Biochemist: The target is a bacterial L-rhamnose mutarotase, and this largely helical site mixes acidic and basic side chains with aromatic and aliphatic ones. How does an antibody Fv cover the greasy parts without leaving polar groups unpartnered?

The target sequence: MAESIRKAFVLKLKPDALEQYIHWHDNIWPELQQEIARQGIAEITLFQLDDMVFLHSRVTDAAAWTRLWNSDVHHRWGELMNPLMHYRDDGVVDSRELREIWHFTPAAAS

The starting Fv: VH: QVQLVQSGAEVKKPGSSVKVSCKASGGTSETNVFSWVRQAPGQGLEWMGWISVFYGTANYAQKFQGRVIITADESSNTAYMELNSLKSEDTAVYYCAKRVYPDPDGDPPGPGGWSIIWGQGTMVTVSS VL: DIVLTQTPLSLPVSLGDQASISCRSSQSIEDFIPPALMHWYLQKPGQSPKLLIYKISNRASGVPDRFSGSGSGTDFTLKISRVEAEDLGVYFCSQDLQYTKWTFGAGTKLELK

Predicted complex (target, then binder):
Amino acid sequence: MAESIRKAFVLKLKPDALEQYIHWHDNIWPELQQEIARQGIAEITLFQLDDMVFLHSRVTDAAAWTRLWNSDVHHRWGELMNPLMHYRDDGVVDSRELREIWHFTPAAAS
Amino acid sequence: QVQLVQSGAEVKKPGSSVKVSCKASGGTSETNVFSWVRQAPGQGLEWMGWISVFYGTANYAQKFQGRVIITADESSNTAYMELNSLKSEDTAVYYCAKRVYPDPDGDPPGPGGWSIIWGQGTMVTVSS
Amino acid sequence: DIVLTQTPLSLPVSLGDQASISCRSSQSIEDFIPPALMHWYLQKPGQSPKLLIYKISNRASGVPDRFSGSGSGTDFTLKISRVEAEDLGVYFCSQDLQYTKWTFGAGTKLELK
């Protein structure tokens, strides 16, 4: 099995933005799905706690997210997503990459 | 092809307010964000804030928080910037700007590709 | 706050010269998630800014191939291989924080000697 890399981020949403955030992901654009796959992002899972969303992904290489973020379809997606984000006092979207500190895969059972 | 057309020049007295409009023709309404930027005579560009027309929500640069109100009318695809309590230092050309993206529908992309389109500018002069 | 420092602020040229303009950011574009976007504009007297280069190195529609952009991290460069009269004006670099904040350099005036 090819080994994959994991990438994770934490994002903060504006108050009352969660329902709209979920709505757009439930209705994700087919073109965006295709671009996610094309750029080598094999899996994305979103977890929510309060105003935070934790994104976990499996990717083929360390540059996969940068390629997706530079795509035209993702720029259009950002026009829907970024207004839902919390902005810090310096005007920057409140998001951070998370450092992987541990990973474990048990041996497969057959 | 997207174009941005702004309202005409204005002369205002200190302490008054100004409201500048920016109408987009062409483009799509679903991902319709307008930014506002000003340029005082002989000076550089200064970002003021932006609005999502779809959500009707605006974010402002901290310098303008409390003095600027940015609104939009989705039905006419028009954004507005209102600046209150005007001072002589607010004399500037006020621009709206907007990103434009390639059409994803499989037609050949037009000449506009990914771009940032600016309105023609609105001169606001604050003098007694 | 993010500061973009352009050098030089004035660049006298003769037509046909090569020209190079530098833009340095106080923070790396990779410090942001997602990374910040870097653009270049040309503003001629009495006109609005016109997009010249987007996302570091991509020419906007209709921009001649004598214009090129490059860079990464904190250091970015705009080059003009052969200056023509229509290229005269003020060049601005810009950092786009994806709808949260736009930051502009002070400008570089490209003018005849």
């Amino acid at each position: 099995m090819a080994e994959s890399i994991r990438k994770a981020f934490v994002l903060k949403l504006k108050p009352d933005a969660l329902e709209q955030y979920i709505h757009w992901h439930d209705n994700i654009w087919p073109e965006l799905q295709q671009e996610i796959a094309r750029q080598g992002i094999a899996e994305i899972t979103l977890f929510q706690l309060d105003d935070m969303v934790f994104l976990h992904s499996r990717v083929t290489d360390a540059a996969a997210w940068t390629r997706l973020w530079n795509s035209d379809v993702h720029h259009r997606w950002g026009e829907l997503m970024n207004p839902l984000m919390h902005y810090r006092d310096d005007g920057v979207v409140d998001s951070r990459e998370l450092r992987e500190i541990w990973h474990f895969t048990p041996a497969a059972a057959s | 092809q997207v174009q941005l057309v702004q309202s005409g020049a204005e002369v205002k007295k200190p302490g008054s307010s100004v409201k500048v409009s920016c109408k987009a023709s062409g483009g799509t309404s679903e991902t319709n964000v307008f930014s506002w930027v000003r340029q005082a005579p002989g000076q550089g560009l200064e970002w003021m804030g932006w609005i999502s027309v779809f959500y009707g929500t605006a974010n402002y640069a901290q310098k303008f928080q409390g003095r600027v109100i940015i609104t939009a009318d989705e039905s006419s695809n028009t954004a507005y910037m209102e600046l209150n309590s005007l001072k002589s230092e607010d004399t500037a050309v006020y621009y709206c700007a907007k990103r434009v993206y390639p059409d994803p529908d499989g037609d050949p992309p037009g000449p506009g590709g990914w771009s940032i389109i600016w309105g023609q500018g609105t001169m606001v002069t604050v003098s007694s | 706050d993010i500061v973009l420092t352009q050098t030089p602020l004035s660049l006298p040229v003769s037509l046909g010269d090569q020209a190079s303009i530098s833009c340095r950011s106080s923070q790396s574009i990779e410090d942001f998630i997602p990374p910040a976007l870097m653009h270049w504009y040309l503003q001629k007297p009495g006109q609005s800014p016109k997009l010249l280069i987007y996302k570091i190195s991509n020419r906007a529609s209709g921009v001649p191939d004598r214009f090129s952009g490059s860079g990464s991290g904190t250091d970015f460069t705009l080059k003009i291989s052969r200056v023509e009269a229509e290229d005269l004006g003020v060049y601005f670099c810009s950092q786009d924080l994806q709808y949260t904040k736009w930051t502009f350099g002070a400008g570089t005036k490209l003018e005849l000697k």

Structural biologist: Every structure and binding outcome here is inferred by computation, and none is measured. Numbering runs sequentially along each chain. HC and LC mark the antibody's heavy and light chains; residues without either label belong to the target.

Biochemist: True or false: LC glutamine 98 to serine, in CDR-L3, binds less tightly than the starting design.

Structural biologist: False; it is predicted to bind more tightly. Serine keeps the backbone hydrogen bond to Asn82 and adds packing against Val93, perhaps because a short side chain fits more comfortably. HC Phe54 moves from Trp24 to Leu80, and HC Asn59 loosens from Lys14 and Tyr87. This variant becomes the incumbent, the design we build on.

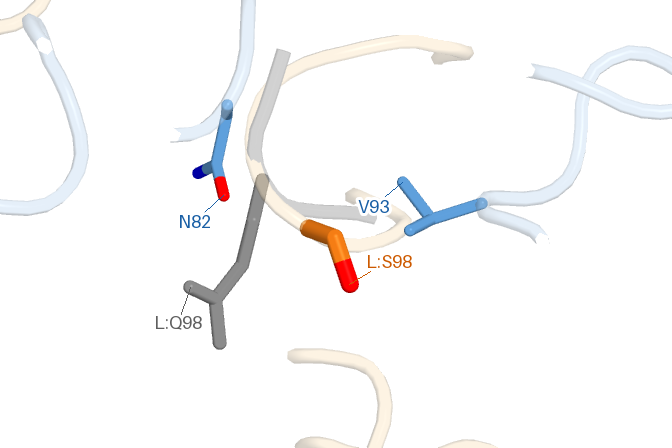
LC glutamine 98 to serine near Asn82 and Val93, with the old side chain gray, the new one orange and target residues blue. In every panel, a dashed line is a polar contact in that particular model; the text counts only contacts that most of the models share.

Biochemist: Claim: HC valine 33 to leucine, in CDR-H1, binds about as well as the incumbent. True or false?

Structural biologist: True, by prediction. A backbone hydrogen bond to Glu79 gives way to packing on the same residue, and LC Tyr99 gains contact with Gly78. The exchange seems even, and valine stays.

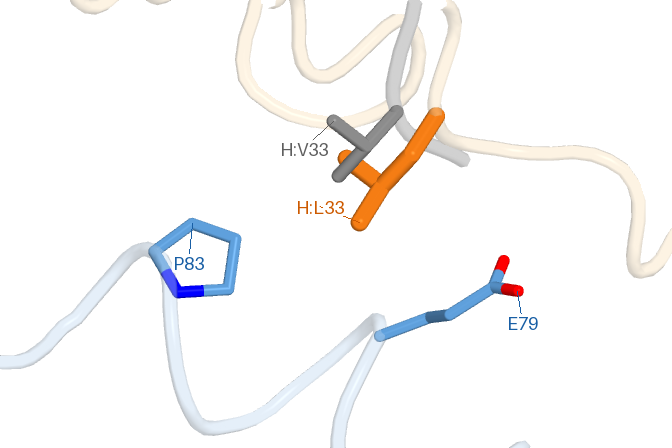
HC valine 33 to leucine, with Glu79 and Pro83.

Biochemist: Take HC asparagine 59 to aspartate, HC tyrosine 101 to leucine, LC leucine 97 to lysine and LC serine 98 to tyrosine. Is that variant a stronger binder?

Structural biologist: No, it is predicted to be far weaker, with no reliable pose, so we discard it. HC Tyr101, in CDR-H3, lies against His75, Arg76 and Glu79 and hydrogen-bonds to Glu79, which a leucine side chain cannot do. Tyrosine at LC 98 might crowd Val93. The other two positions only graze the target, but no single replacement can be blamed.

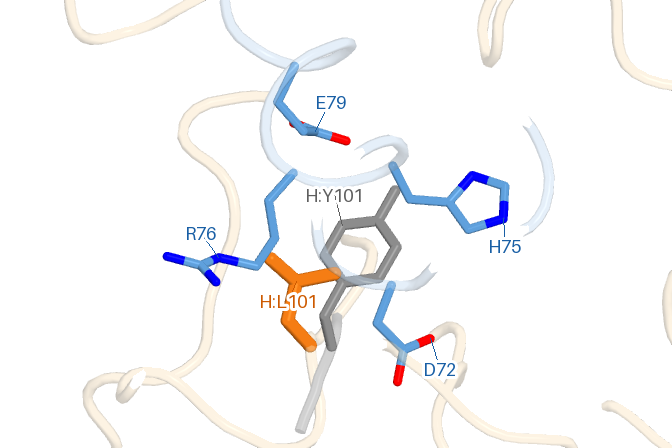
HC tyrosine 101 to leucine, laid onto the earlier pose beside Asp72, His75, Arg76 and Glu79.

Biochemist: I only have budget for improvements. Does HC valine 33 to glutamine qualify, together with HC asparagine 59 to aspartate, LC proline 34 to phenylalanine and LC proline 35 to leucine?

Structural biologist: It doesn't; predicted binding drops steeply, and no convincing pose emerges. Both CDR-L1 prolines rest on Trp69 in the incumbent. Proline restricts the backbone, so losing both could unsettle that loop, though the HC replacements may also contribute.

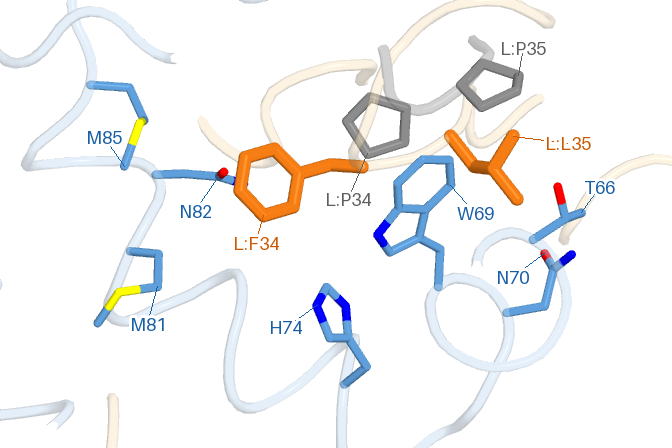
LC proline 34 to phenylalanine and proline 35 to leucine, near Trp69, Asn70 and His74.

Biochemist: Give a verdict on LC aspartate 96 to glutamate with LC threonine 100 to leucine, both in CDR-L3: tighter, looser or the same?

Structural biologist: Looser, in the prediction, so the incumbent stands. The longer acid reaches His75 for a hydrogen bond, where aspartate had no steady partner. Leucine packs on Asn82 and Pro83, whereas threonine met Tyr87. LC Lys55 trades its hydrogen bond to His75 for a salt bridge with Asp72, which HC Trp114 also engages. These contacts look reasonable and don't explain the loss.

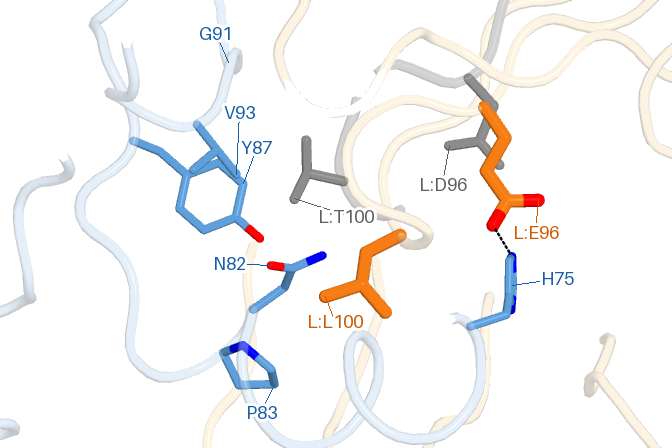
LC aspartate 96 to glutamate and threonine 100 to leucine, with His75, Asn82, Pro83 and Tyr87.

Biochemist: Consider HC threonine 57 to isoleucine with HC aspartate 107 to proline. Does that raise, lower or preserve binding?

Structural biologist: It raises predicted binding, and both carry forward. Neither original residue has a steady contact. Isoleucine, in CDR-H2, now packs on Pro83, a natural nonpolar pairing, and HC Phe54 returns from Leu80 to Trp24. The new proline stays off the target but might stiffen CDR-H3, so the credit cannot be divided.

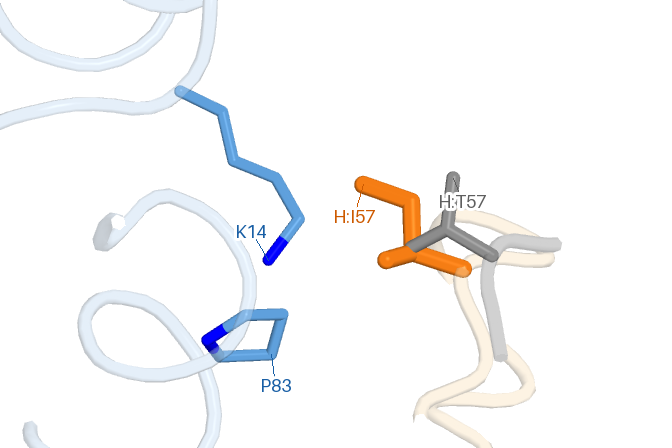
HC threonine 57 to isoleucine, with Lys14 and Pro83.

Biochemist: True or false: combining HC threonine 31 to valine, HC arginine 99 to threonine, LC aspartate 96 to glutamate and LC threonine 100 to leucine weakens binding.

Structural biologist: False; the modelled binding is tighter, making this the incumbent. In CDR-H1, threonine only brushed Arg76 and Glu79, while the similarly shaped but nonpolar valine packs on Trp29, Arg76 and Leu80. HC 99 gives up a salt bridge with Glu79 and packs on His75. HC Tyr101 gains a hydrogen bond to His75, while HC Pro102 loses its contacts with Asp72 and Arg76.

The LC pair makes the same contacts as when it fared worse alone. Either its value depends on the HC replacements, including the previous two, or the new ones outweigh its cost.

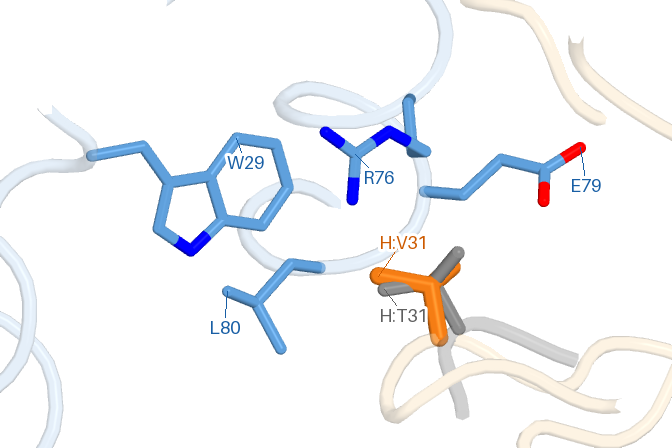
HC threonine 31 to valine, among Trp29, Arg76, Glu79 and Leu80.

Biochemist: Claim: LC isoleucine 33 to glutamine with LC serine 98 to valine leaves binding about equal. True or false?

Structural biologist: False; predicted binding is much worse, without a trustworthy pose, and neither is kept. LC Ile33, in CDR-L1, packs against Phe9, Trp69, Arg96 and Glu97, and its backbone bonds to Ser95. A polar amide probably suits those aromatic neighbours poorly. Valine also lacks the hydroxyl with which LC Ser98 now bonds to the Val93 backbone. Either loss could matter.

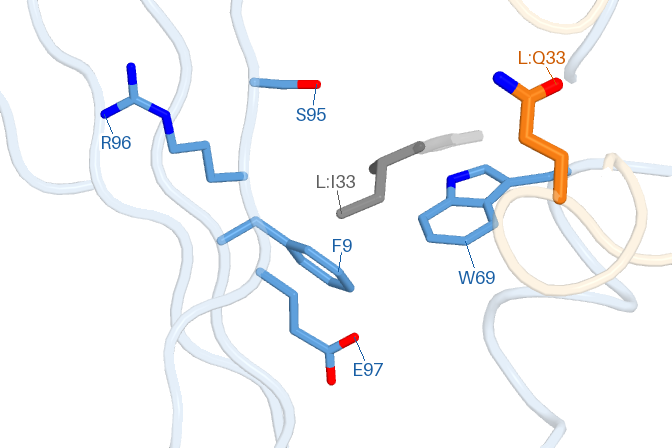
LC isoleucine 33 to glutamine, laid onto the earlier pose with Phe9, Trp69, Ser95, Arg96 and Glu97.

Biochemist: Do we get a stronger binder from HC phenylalanine 54 to leucine, HC tyrosine 55 to asparagine, HC aspartate 105 to glutamine and LC serine 98 to glycine?

Structural biologist: No, a far weaker one is expected, so we keep the incumbent. The pose shifts. HC Phe54 covered Trp24, whereas leucine just grazes Leu80. HC Tyr55 packed on Gln20, Leu80, Pro83 and Leu84 and hydrogen-bonded to Trp24 and the Leu80 backbone; asparagine hardly reaches that patch. Glycine loses Val93, and HC 105 has no steady contact either way. Stripping both rings from CDR-H2 is a plausible cause, though not an isolated one.

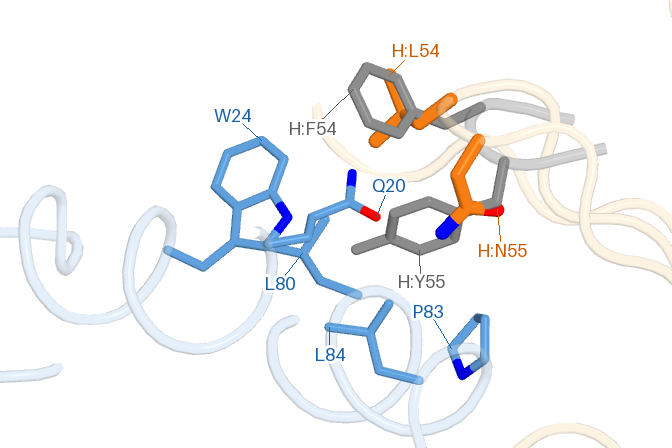
HC phenylalanine 54 to leucine and tyrosine 55 to asparagine, with Gln20, Trp24, Leu80, Pro83 and Leu84.

Biochemist: Would HC glutamate 30 to aspartate, HC tryptophan 114 to phenylalanine, LC proline 34 to phenylalanine and LC leucine 100 to threonine earn a place in my budget?

Structural biologist: No; computed binding falls sharply. LC 34 leaves Trp69 for His74 and Val93, and LC 100 leaves Asn82 and Pro83 for Tyr87. HC Trp50 and HC Ser52 lose Tyr87 and Pro83, respectively. HC 114 still packs on Asp72 and His75, and HC 30 remains marginal. The lost packing may be responsible, but the replacements are confounded.

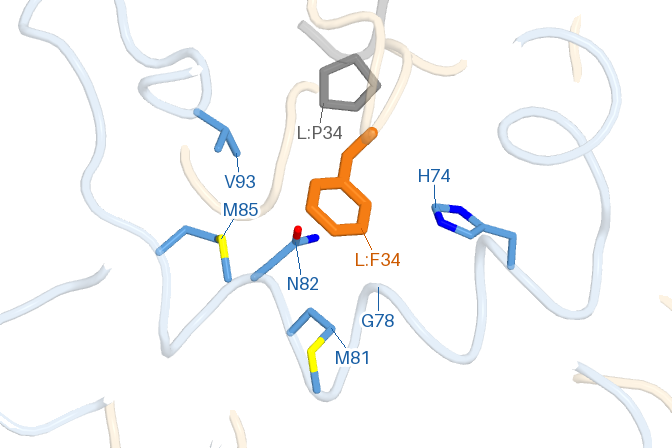
LC proline 34 to phenylalanine, with the old binder laid onto the new pose near His74 and Val93.

Biochemist: Your verdict on HC proline 104 to tyrosine, HC tryptophan 114 to histidine, LC proline 35 to tyrosine and LC lysine 55 to threonine?

Structural biologist: Much looser by prediction, with no dependable pose, so nothing carries forward. HC Pro104 has no steady contact, but HC Trp114 covers Asp72 and His75, and LC Pro35 meets Trp69. LC Lys55, in CDR-L2, bonds to the Asn70 backbone and forms the Asp72 salt bridge, for which threonine has neither reach nor charge. Several neighbouring supports probably go at once.

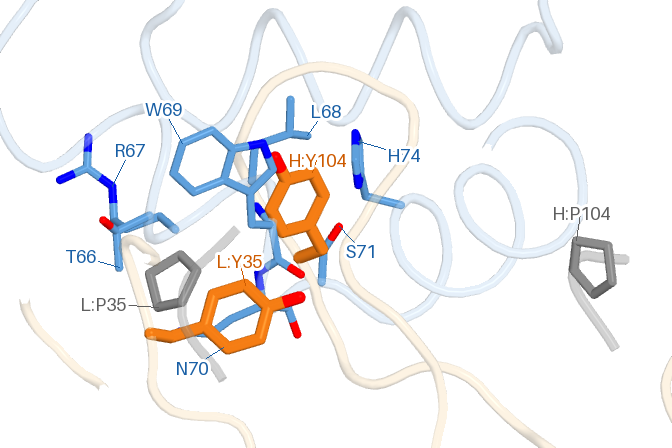
HC proline 104 to tyrosine and LC proline 35 to tyrosine, laid onto the earlier pose near Trp69, Asn70 and His74.

Biochemist: Consider HC serine 29 to aspartate, HC phenylalanine 54 to tyrosine, HC tyrosine 55 to phenylalanine and LC phenylalanine 32 to tyrosine. What happens to binding?

Structural biologist: It is predicted to rise, giving a new incumbent. Aspartate forms a salt bridge with Arg76, where serine had no steady contact. HC 54 stays on Trp24 and LC 32 on Val92. HC Phe55 loses the tyrosine's hydrogen bonds and Pro83 contact but keeps Gln20, Leu80 and Leu84, suggesting that the ring matters more than its hydroxyl. The salt bridge may drive the gain, but it isn't tested alone.

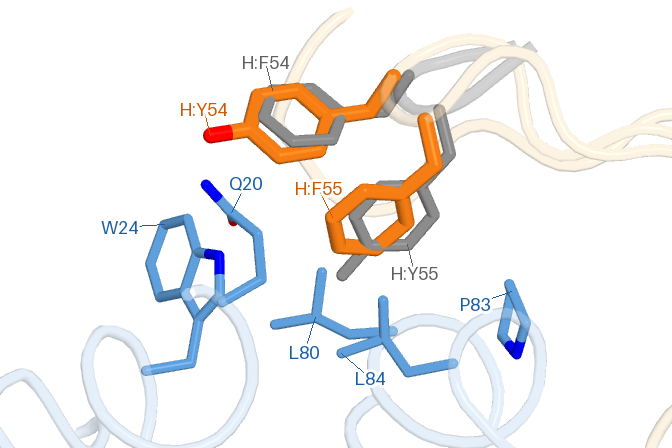
HC phenylalanine 54 to tyrosine and tyrosine 55 to phenylalanine, with Gln20, Trp24, Leu80, Pro83 and Leu84.

Biochemist: True or false: HC tyrosine 101 to lysine binds less tightly than the incumbent.

Structural biologist: True; it is predicted to bind far less tightly, and no credible pose remains. Tyrosine stays. Its ring packs on His75, Arg76 and Glu79, and it hydrogen-bonds to His75 and Glu79. Lysine could in principle pair with Glu79, but it lacks the flat surface and would bring positive charge near Arg76. Here the replacement is isolated, so the position itself appears critical.

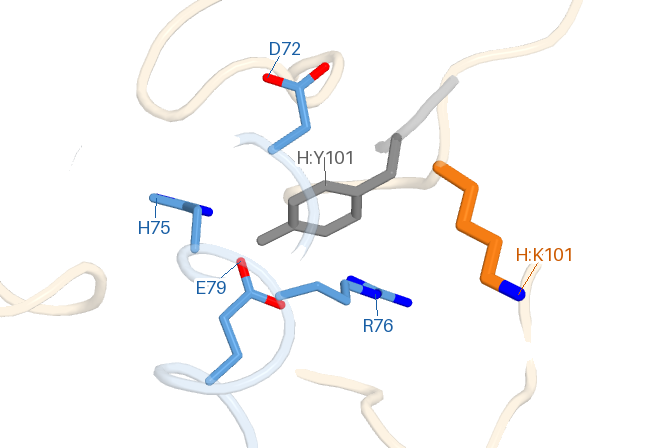
HC tyrosine 101 to lysine, with Asp72, His75, Arg76 and Glu79.

Biochemist: Claim: HC valine 33 to tyrosine binds about as well as the incumbent. True or false?

Structural biologist: False; predicted binding is far worse. Valine now only skims Glu79, and tyrosine packs on it, so the contacts don't explain the drop. Since leucine was tolerated earlier, the ring may simply be too bulky.

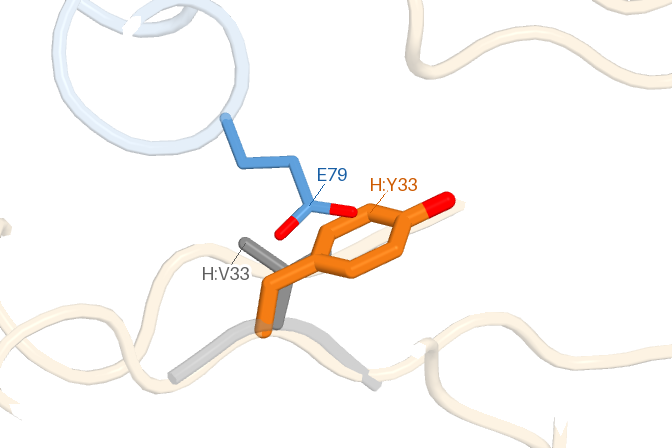
HC valine 33 to tyrosine, beside Glu79.

Biochemist: Which design comes out best overall?

Structural biologist: The incumbent that introduced HC Asp29. It also carries HC Val31, Tyr54, Phe55, Ile57, Thr99 and Pro107, and LC Tyr32, Glu96, Ser98 and Leu100. It is predicted to bind far better than the start, with a confidently modelled interface.

Its sequence: VH: QVQLVQSGAEVKKPGSSVKVSCKASGGTDEVNVFSWVRQAPGQGLEWMGWISVYFGIANYAQKFQGRVIITADESSNTAYMELNSLKSEDTAVYYCAKTVYPDPDGPPPGPGGWSIIWGQGTMVTVSS VL: DIVLTQTPLSLPVSLGDQASISCRSSQSIEDYIPPALMHWYLQKPGQSPKLLIYKISNRASGVPDRFSGSGSGTDFTLKISRVEAEDLGVYFCSQELSYLKWTFGAGTKLELK

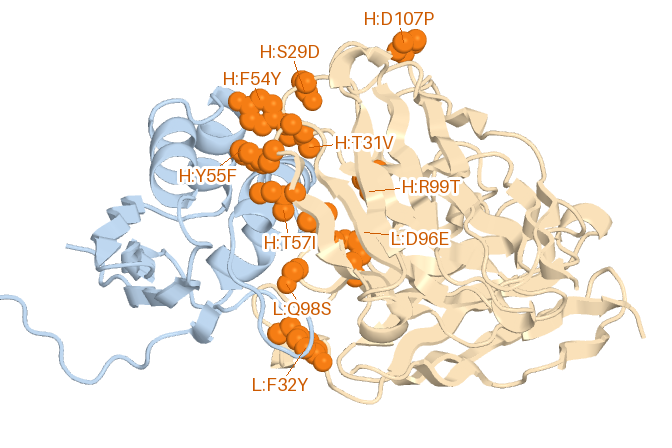
The final complex, target pale blue and binder pale orange, with side chains that differ from the start as orange spheres.

Biochemist: So what does this target want from a binder?

Structural biologist: The predictions favor tyrosine at HC 101 against His75, Arg76 and Glu79, and a small serine at LC 98 beside Asn82 and Val93. They also favor a modest aliphatic residue at HC 33. Single replacements support those choices.

Grouped replacements suggest the rest. Keep aromatic rings at HC 54 and 55 over Trp24, Leu80 and Leu84, with nonpolar side chains at HC 31 near Trp29 and HC 57 on Pro83. Around Trp69, retain LC Ile33, Pro34 and Pro35. Meet Arg76 with an acid at HC 29, and Asp72 with LC Lys55 and HC Trp114.

Avoid lysine at HC 101, tyrosine at HC 33, and stripping the CDR-H2 rings or CDR-L1 prolines. Judge LC Glu96 and Leu100 in context, since added contacts alone do not guarantee better predicted binding.